# Fitting an antibody to a Fic family protein

A histidine on a helix, with an arginine one turn before it and a glutamate one turn after, marks our site on a Fic family protein from Gammaproteobacteria. Nearby, a loop presents an aspartate and a glutamine.

The target sequence, possibly a single domain of the protein: MLKAKFWRRIDQTQLTKKQAKVLNRMLDGDFEQGINSSQYQKVAEVSRPTATRHLAHLVELGCLKSTGAGGRSTRYILNYI

The starting antibody Fv: VH: QVQLVQSGAEVKKPGSSVKVSCKASGGDLSIYPISWVRQAPGQGLEWMGWIFLILDKENYAQKFQGRVIITADESSNTAYMELNSLKSEDTAVYYCAKGATIKVGGRYTNTYGLFDIWGQGTMVTVSS VL: DIVLTQTPLSLPVSLGDQASISCRSSQSLLDSNGNTWLHWYLQKPGQSPKLLIYKVSNRFSGVPDRFSGSGSGTDFTLKISRVEAEDLGVYFCSQSLNNPQVTFGAGTKLELK

Folding the sequences together gives this model.
């Protein structure tokens, strides 16, 4: 399954527990169309600024990539490469 | 794209403290390790410590343990270095520097001691 | 602390010369995963240091290919195949092994004869 392959590629020691929680939800099939900052807030139980920072960090580390659609509700999908 | 801009030069008396700021633009400093490195006039480079705000971690050079405090403020996108009990040998240019994110063994990794972007430096002069 | 010893401390050159700078570490910079955490910076007069080479031999973005790094374990070399005026300044090696207590070499000043 892709979940184990994903975690072999990502250094989990550089993630917060909340970031890992959200990634595991996505790897289990949640948010197939991508997650936005509002959905991240709800799952991780963090403030909006924290959700934005967590998502930016996950993109920086190659865990997620943006859909490139732009706008206020930018969505992020798992990056399997 | 990330830029680091530091506060201006300072002149201090022995025994006092200095707090130097490092404001980031073009990126959120909280998602990178931020280090402080100093250079006495005509001398080499000396690492002082780092902060990695998103993980709520910091690490200090053993030489400065107990005298240096490194902090960051997410709302202003600014890191700070405070050096206490100043002595004349603390006269130096103080730099902030960003830890690079590089691919290691197929994994993107925040690094704590590889500095891809540096501030312009802040001269701190300690004299009576 | 891991001590880095650079030689020479001053390296006079003519433009167009090849230059070679040595950095020796007091202990191996190889980690358990096979990565070696030795880096090179250039500080031009009046400027902040700039990253040239990381992890022994990887040129940082925008660094000309006349710069090359090599070495392993405790012995490392930076080479400049054809020195240009913009290459003048002080070169520092640096190590960031493990959860690092980062250290720098004392520097090598590359200057005109």
């Amino acid at each position: 399954m892709l979940k184990a392959k994903f975690w072999r590629r990502i250094d989990q020691t550089q993630l917060t527990k909340k970031q890992a929680k959200v990634l595991n939800r996505m790897l289990d099939g949640d948010f197939e169309q991508g997650i936005n900052s509002s959905q991240y807030q709800k799952v991780a139980e963090v403030s909006r600024p924290t959700a934005t920072r967590h998502l930016a960090h996950l993109v920086e580390l190659g865990c997620l990539k943006s859909t490139g659609a732009g706008g206020r509700s930018t969505r992020y999908i798992l990056n399997y490469i | 794209q990330v830029q680091l801009v530091q506060s201006g030069a300072e002149v201090k008396k022995p025994g006092s403290s200095v707090k130097v700021s490092c404001k980031a633009s073009g990126g959120d400093l909280s998602i990178y390790p931020i280090s402080w490195v100093r250079q006495a006039p005509g001398q080499g480079l000396e690492w002082m410590g780092w902060i990695f705000l998103i993980l709520d971690k910091e690490n200090y050079a053993q030489k400065f343990q107990g005298r240096v405090i490194i902090t960051a403020d997410e709302s202003s996108n600014t890191a700070y270095m405070e050096l206490n009990s100043l002595k004349s040998e603390d006269t130096a240019v103080y730099y902030c520097a960003k830890g690079a994110t590089i691919k290691v063994g197929g994994r993107y990794t925040n690094t704590y001691g590889l500095f891809d972007i540096w501030g312009q430096g802040t001269m701190v002069t300690v004299s009576s | 602390d891991i001590v880095l010893t650079q030689t020479p401390l001053s390296l006079p050159v003519s433009l167009g010369d090849q230059a070679s700078i040595s950095c020796r570490s007091s202990q191996s910079l190889l980690d358990s995963n096979g990565n070696t955490w030795l880096h090179w910076y250039l500080q031009k007069p009046g400027q902040s240091p700039k990253l040239l080479i990381y992890k022994v031999s990887n040129r940082f973005s925008g660094v000309p290919d006349r710069f090359s790094g090599s070495g392993s374990g405790t012995d490392f070399t930076l080479k400049i195949s054809r020195v240009e005026a913009e290459d003048l300044g002080v070169y520092f090696c640096s190590q960031s092994l493990n959860n690092p207590q980062v250290t720098f070499g004392a520097g090598t000043k590359l200057e005109l004869k």

Residues are numbered sequentially along each chain, rather than by an antibody convention. All the structures and binding outcomes here were computed, and none was measured.

At the start, the heavy chain made the contacts. Its CDR-H1 lay along the helix bearing that histidine, target His57, while CDR-H2 and CDR-H3 reached from there toward target Gln14. In the framework, heavy-chain Glu74 formed a salt bridge with target Arg53. Each round mutated the current lead and was judged against it.

## Round 1: heavy-chain R107E and Y108W

We began in CDR-H3 with R107E and Y108W, and predicted binding was much weaker. Heavy-chain Arg107 had rested against target Arg9, Ile10 and Asp11, and heavy-chain Tyr108 against target Leu61. The variant could not be placed reliably. Reversed charge or added bulk might have been responsible, and we kept the starting design.

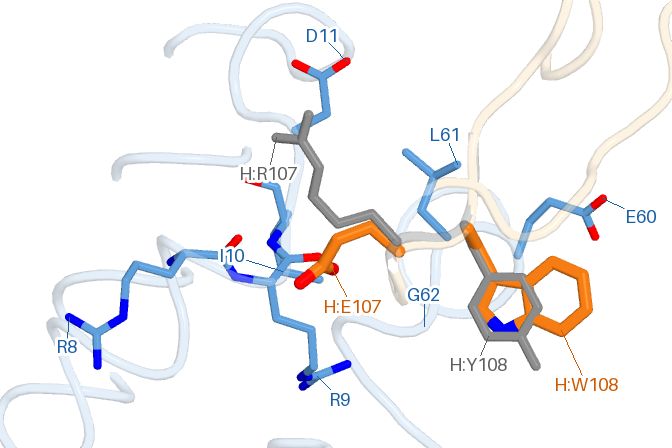
Heavy-chain R107E and Y108W overlaid on the earlier pose near target Arg9, Asp11 and Leu61, with old side chains gray, new ones orange and target residues blue. Here and below, any dashes link polar atoms that lie close in one sampled model; the text goes by what most predictions agree on, which may be fewer bonds.

## Round 2: heavy-chain F52Y

F52Y, in CDR-H2, was predicted to improve binding greatly. Heavy-chain Phe52 had only grazed target His57, whereas tyrosine hydrogen-bonded to both His57 and Gln14 and lay against the latter. Its hydroxyl, able to donate and accept, seemed well suited to linking these polar residues.

CDR-H3 adjusted too. Heavy-chain Thr109 gained hydrogen bonds to target Asp11 and Gln14, although heavy-chain Asn110 lost its bond to target His57. This variant became the current lead.

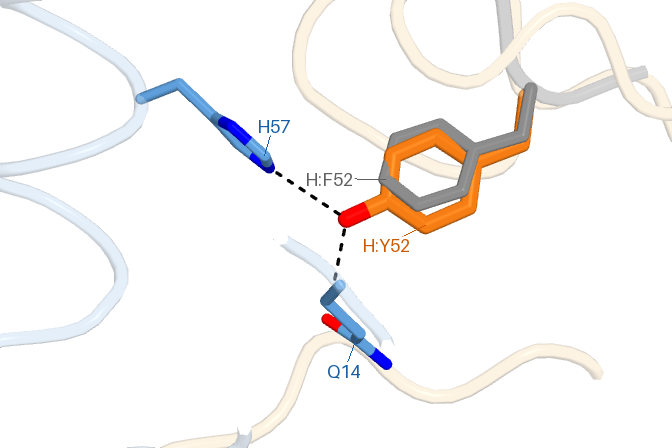
Heavy-chain F52Y with target Gln14 and His57.

## Round 3: heavy-chain Y52V

Y52V, at the same position, was predicted to be severely damaging. Tyrosine's links to target Gln14 and His57 gave way to a model with no dependable placement. Valine presumably lacked both the reach and the polar tip, so tyrosine stayed.

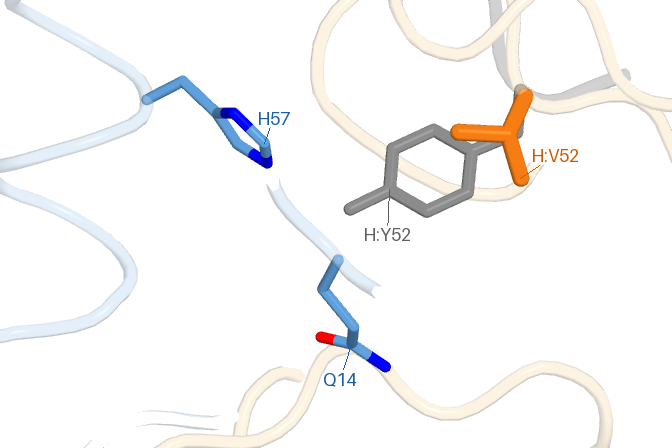
Heavy-chain Y52V with target Gln14 and His57.

## Round 4: heavy-chain Y108D

With Y108D in CDR-H3, predicted binding was reduced. Aspartate still touched target Leu61, but heavy-chain Thr109 lost its hydrogen bonds to target Asp11 and Gln14. A carboxylate probably sat poorly beside a leucine and near target Glu60. We left it behind.

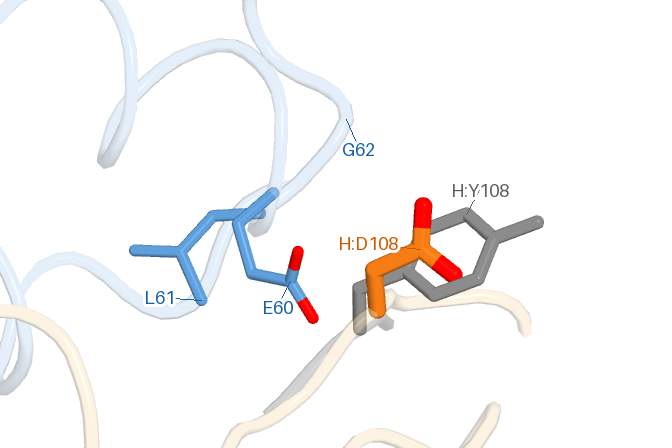
Heavy-chain Y108D with target Glu60, Leu61 and Gly62.

## Round 5: heavy-chain Y52N

Back in CDR-H2, Y52N was predicted to impair binding sharply. Asparagine held no consistent contact with the target, and the hydrogen bonds from heavy-chain Thr109 vanished along with tyrosine's. Polarity was apparently of little use without the length to deliver it. The current lead stood.

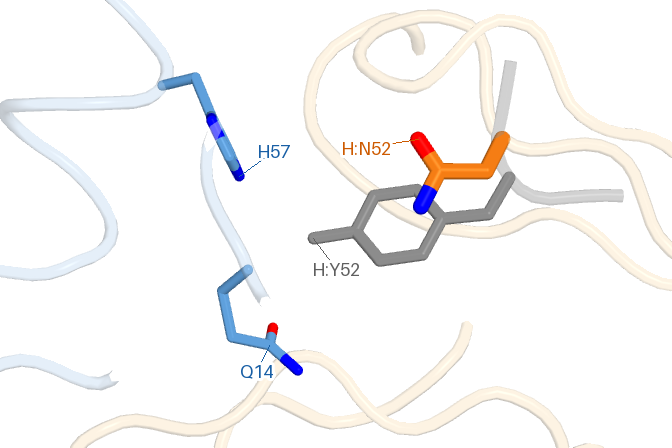
Heavy-chain Y52N with target Gln14 and His57.

## Round 6: heavy-chain Y52H and I54V

Pairing Y52H with I54V in CDR-H2 gave far weaker predicted binding. Histidine leaned against target His57 but reproduced neither of tyrosine's hydrogen bonds. Valine kept isoleucine's contacts with target Arg53 and His57 but lost His54. Either shortened side chain could have contributed, and both were dropped.

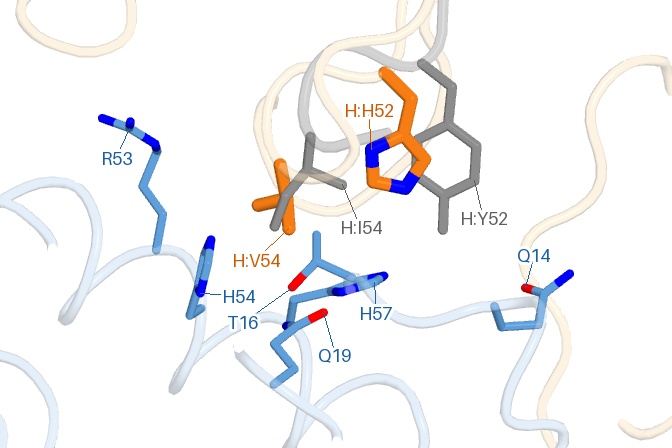
Heavy-chain Y52H and I54V with target Gln14, Arg53, His54 and His57.

## Round 7: heavy-chain R107K

R107K, in CDR-H3, was predicted to be beneficial. Lysine preserved arginine's contacts with target Arg9 and Ile10 while giving up a hydrogen bond to the backbone of Arg8. The contacts did not explain the gain, though a slimmer cation may have fitted more easily beside those arginines. Lysine joined the current lead.

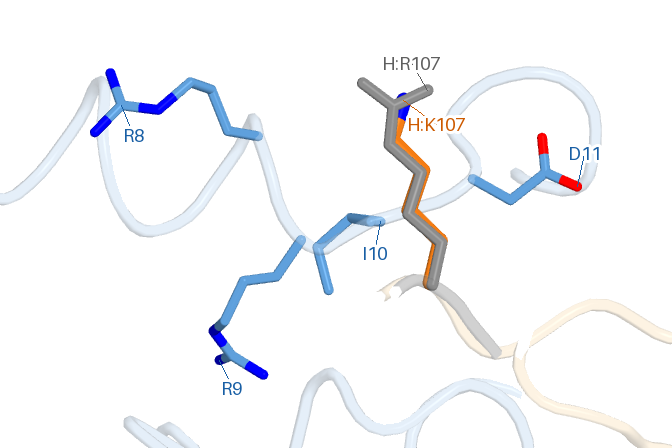
Heavy-chain R107K with target Arg8, Arg9, Ile10 and Asp11.

## Round 8: heavy-chain Y108H

Next door, Y108H left predicted binding essentially unchanged. Histidine maintained the contact with target Leu61 and also touched Gly62, suggesting that this spot did not specifically need tyrosine. With no clear gain, the mutation was not adopted.

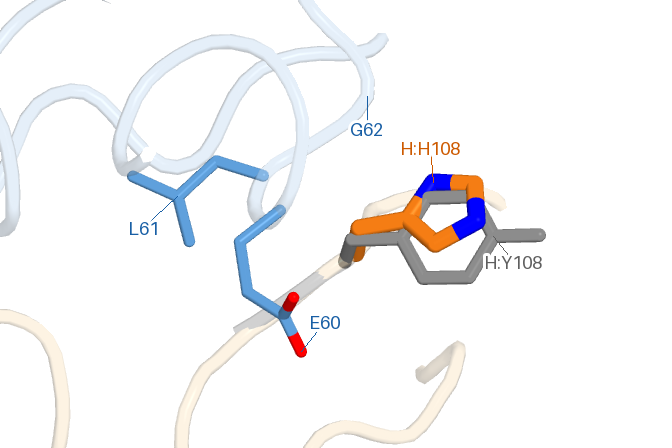
Heavy-chain Y108H with target Glu60, Leu61 and Gly62.

## Round 9: heavy-chain S30W

In CDR-H1, S30W was predicted to be highly deleterious. Serine had just brushed target Arg53, and with tryptophan the complex had no trustworthy arrangement. There may have been too little room for an indole beside the helix. We kept serine.

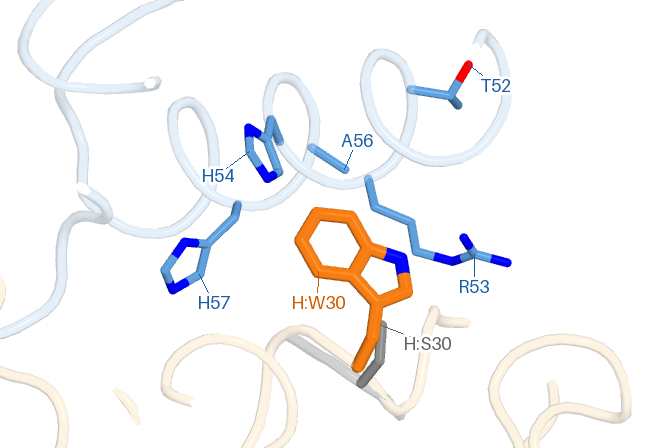
Heavy-chain S30W overlaid on the earlier pose near target Arg53, Ala56 and His57.

## Round 10: heavy-chain K107L and N110D

Predicted binding fell steeply with K107L and N110D, both in CDR-H3. Lysine had lain against target Arg9 and Ile10, and asparagine had made a backbone-mediated hydrogen bond with Gln14. The variant's placement was uncertain. The pair made the loop more negative near target Asp11 and Glu60, a plausible cost that we could not assign to either mutation. Neither was retained.

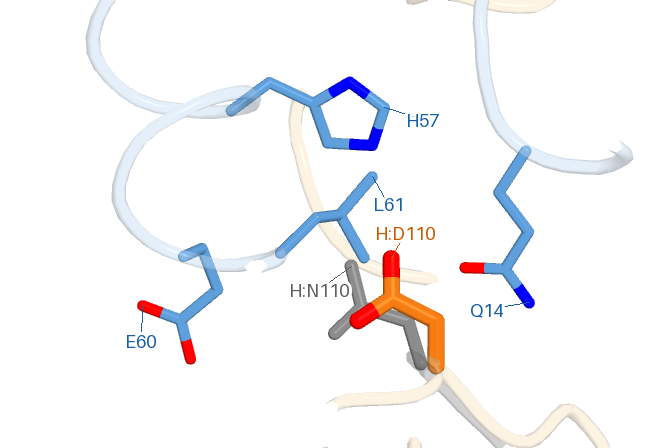
Heavy-chain N110D overlaid on the earlier pose near target Gln14, His57 and Glu60.

## Round 11: heavy-chain L55Y and K107R

L55Y in CDR-H2, together with K107R in CDR-H3, was predicted to impair binding severely. Leucine had rested against target Gln14 and lysine against Arg9 and Ile10, but no reliable complex emerged for the variant. Arginine had been compatible with a bound model earlier, so crowding by the new tyrosine was a suspect, though it was never tested alone. We discarded both.

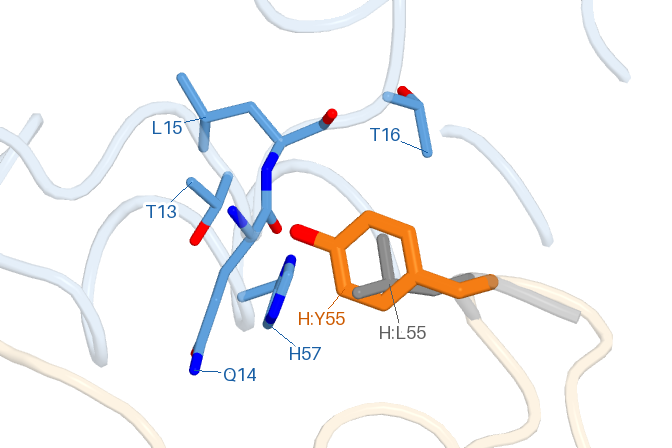
Heavy-chain L55Y overlaid on the earlier pose near target Thr13, Gln14 and Leu15.

## Round 12: heavy-chain G106P

G106P, in CDR-H3, was predicted to be neutral. Glycine had skimmed target Arg9, and proline made similarly faint contact with Arg8 and Arg9. This peripheral position seemed to accept a stiffer backbone without profiting from it, so glycine remained.

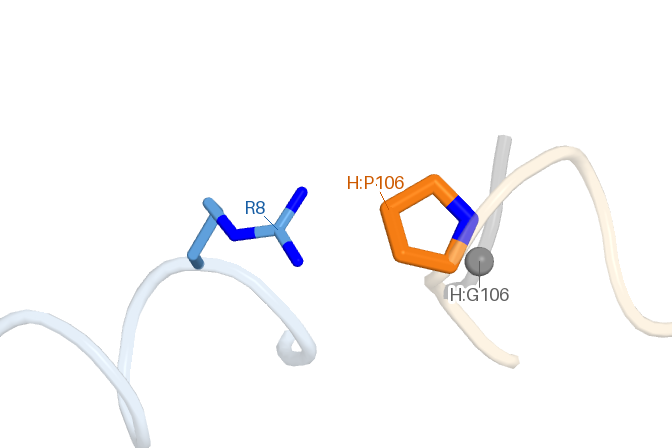
Heavy-chain G106P with target Arg8.

## Round 13: heavy-chain L55A and T101P

Combining L55A in CDR-H2 with T101P in CDR-H3 greatly reduced predicted binding. Alanine scarcely reached target Gln14, where leucine had nestled. Proline lost threonine's hydrogen bond and most of its contact with target Glu60. New hydrogen bonds from heavy-chain Lys57 and Tyr108 to the target backbone evidently did not compensate, and the pair was set aside.

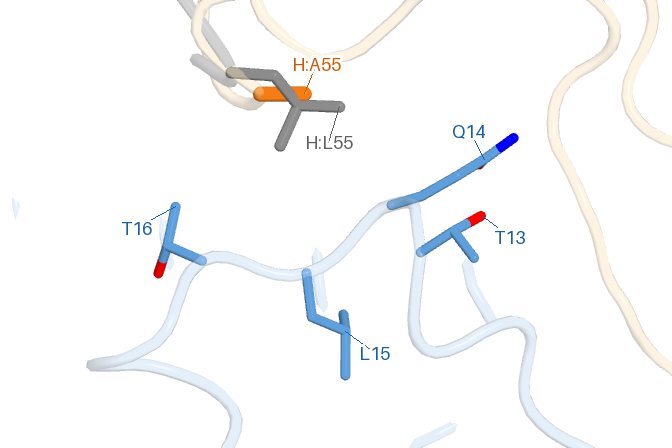
Heavy-chain L55A with target Thr13, Gln14, Leu15 and Thr16.

## Round 14: heavy-chain S30K

For S30K in CDR-H1, predicted binding was weaker. Lysine made fuller contact with target Arg53 than serine had, but brought positive charges together. Repulsion probably outweighed the extra contact, and serine stayed.

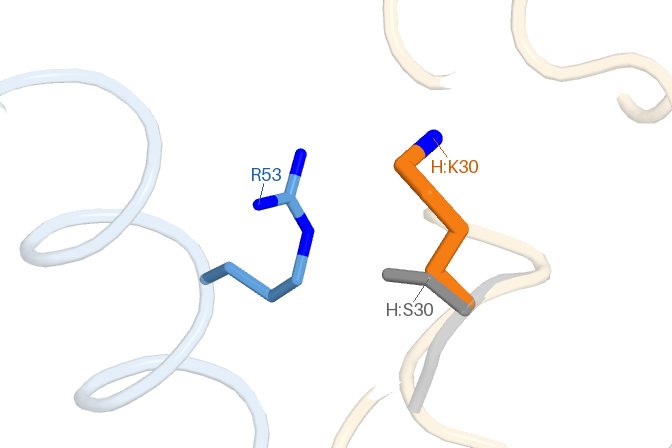
Heavy-chain S30K with target Arg53.

## Round 15: heavy-chain I31Y

The neighboring mutation, I31Y, was predicted to be very damaging. Isoleucine had fitted against target Ala56 and His57, while the tyrosine variant could not be positioned with confidence. A long aromatic side chain may have overfilled that patch of helix. We retained isoleucine.

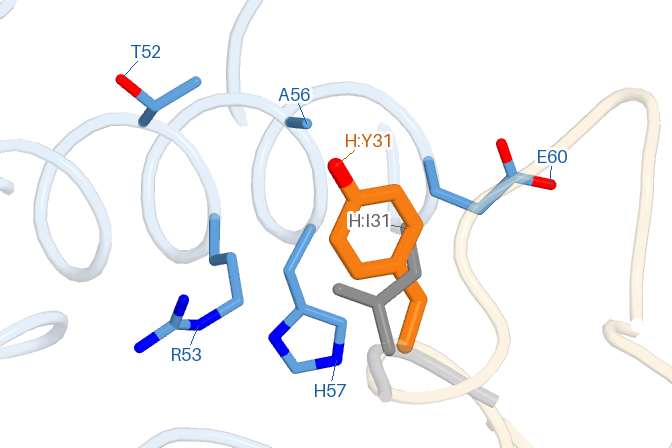
Heavy-chain I31Y overlaid on the earlier pose near target Ala56, His57 and Glu60.

## Round 16: heavy-chain T101I

T101I, in CDR-H3, was predicted to be deleterious. Isoleucine touched target Glu60 and Leu61 but could not replace threonine's hydrogen bond to the glutamate. Heavy-chain Thr109 also lost its bond to target Gln14. The carboxylate appeared to favor a hydroxyl over extra nonpolar surface, and threonine was kept.

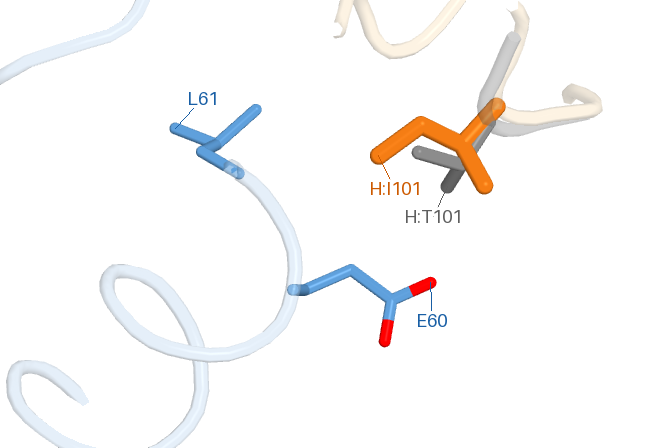
Heavy-chain T101I with target Glu60 and Leu61.

## Round 17: heavy-chain L53P and Y108V

L53P in CDR-H2, with Y108V in CDR-H3, was predicted to be advantageous. Heavy-chain position 53 had no persistent target contact before or after, and valine met target Leu61 as tyrosine had. The contacts therefore left the gain unexplained. Proline might have steadied its loop, or valine might have suited the leucine better. Both entered the current lead.

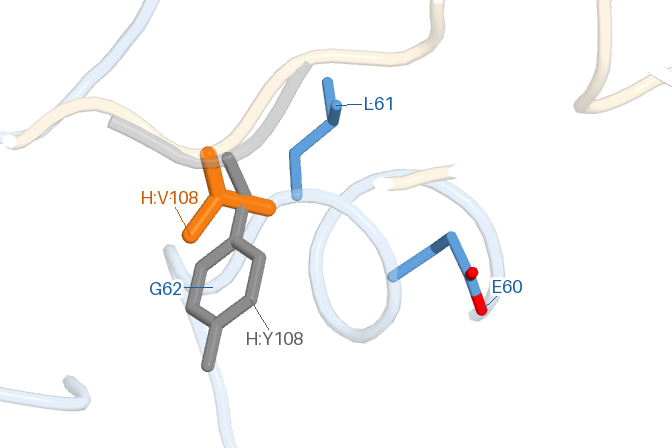
Heavy-chain Y108V with target Glu60, Leu61 and Gly62.

## Round 18: heavy-chain Y52F

Y52F restored the original CDR-H2 residue, and predicted binding was far weaker. Phenylalanine made only glancing contact with target Gln14 and His57, and the hydrogen bonds to both disappeared. Since only the hydroxyl had been removed, this was strong evidence for its role in the model. Tyrosine stayed.

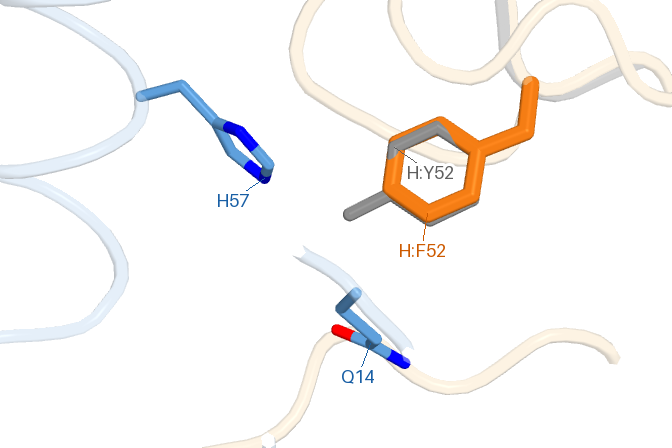
Heavy-chain Y52F with target Gln14 and His57.

## The resulting antibody

The best design came from round 17 and carried heavy-chain F52Y, L53P, R107K and Y108V, with the light chain unaltered. Its interface was confidently modelled, and its predicted binding was much stronger than at the start.

Its sequence: VH: QVQLVQSGAEVKKPGSSVKVSCKASGGDLSIYPISWVRQAPGQGLEWMGWIYPILDKENYAQKFQGRVIITADESSNTAYMELNSLKSEDTAVYYCAKGATIKVGGKVTNTYGLFDIWGQGTMVTVSS VL: DIVLTQTPLSLPVSLGDQASISCRSSQSLLDSNGNTWLHWYLQKPGQSPKLLIYKVSNRFSGVPDRFSGSGSGTDFTLKISRVEAEDLGVYFCSQSLNNPQVTFGAGTKLELK

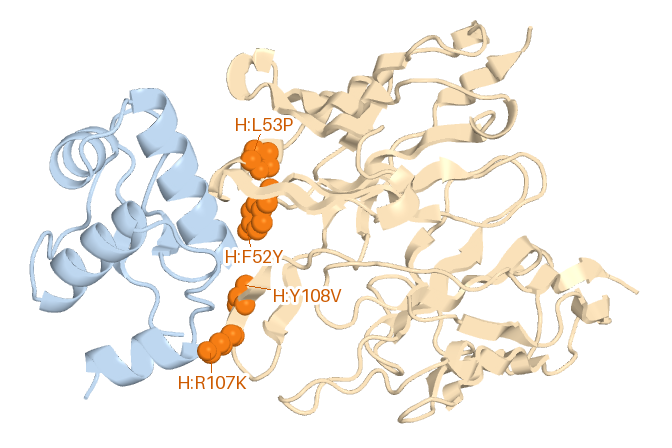
The whole final complex, with the target pale blue, the antibody pale orange and side chains that differ from the start as orange spheres.

## What this target wants from a binder

Above all, the predictions favored a long side chain with a hydroxyl linking target Gln14 and His57. Heavy-chain Tyr52 supplied it, and no replacement tried came close. Around it, they favored medium-sized aliphatic residues: heavy-chain Ile31 and Ile54 against the helix, and Leu55 against target Gln14, although the latter two were only changed in pairs.

The favored design also gave the target's polar groups partners. Heavy-chain Tyr32 and Thr101 hydrogen-bonded to target Glu60, heavy-chain Thr109 to target Asp11 and Gln14, and heavy-chain Asn110 to that same glutamine. Heavy-chain Glu74 paired with target Arg53. Lysine was preferred to arginine at heavy-chain 107, while 108 accepted several uncharged residues beside target Leu61, with valine favored in the company of heavy-chain Pro53.

The predictions argued against large aromatics at heavy-chain 30 and 31, a positive charge facing target Arg53, an acid beside target Leu61, and trading away the hydroxyls at heavy-chain 52 and 101.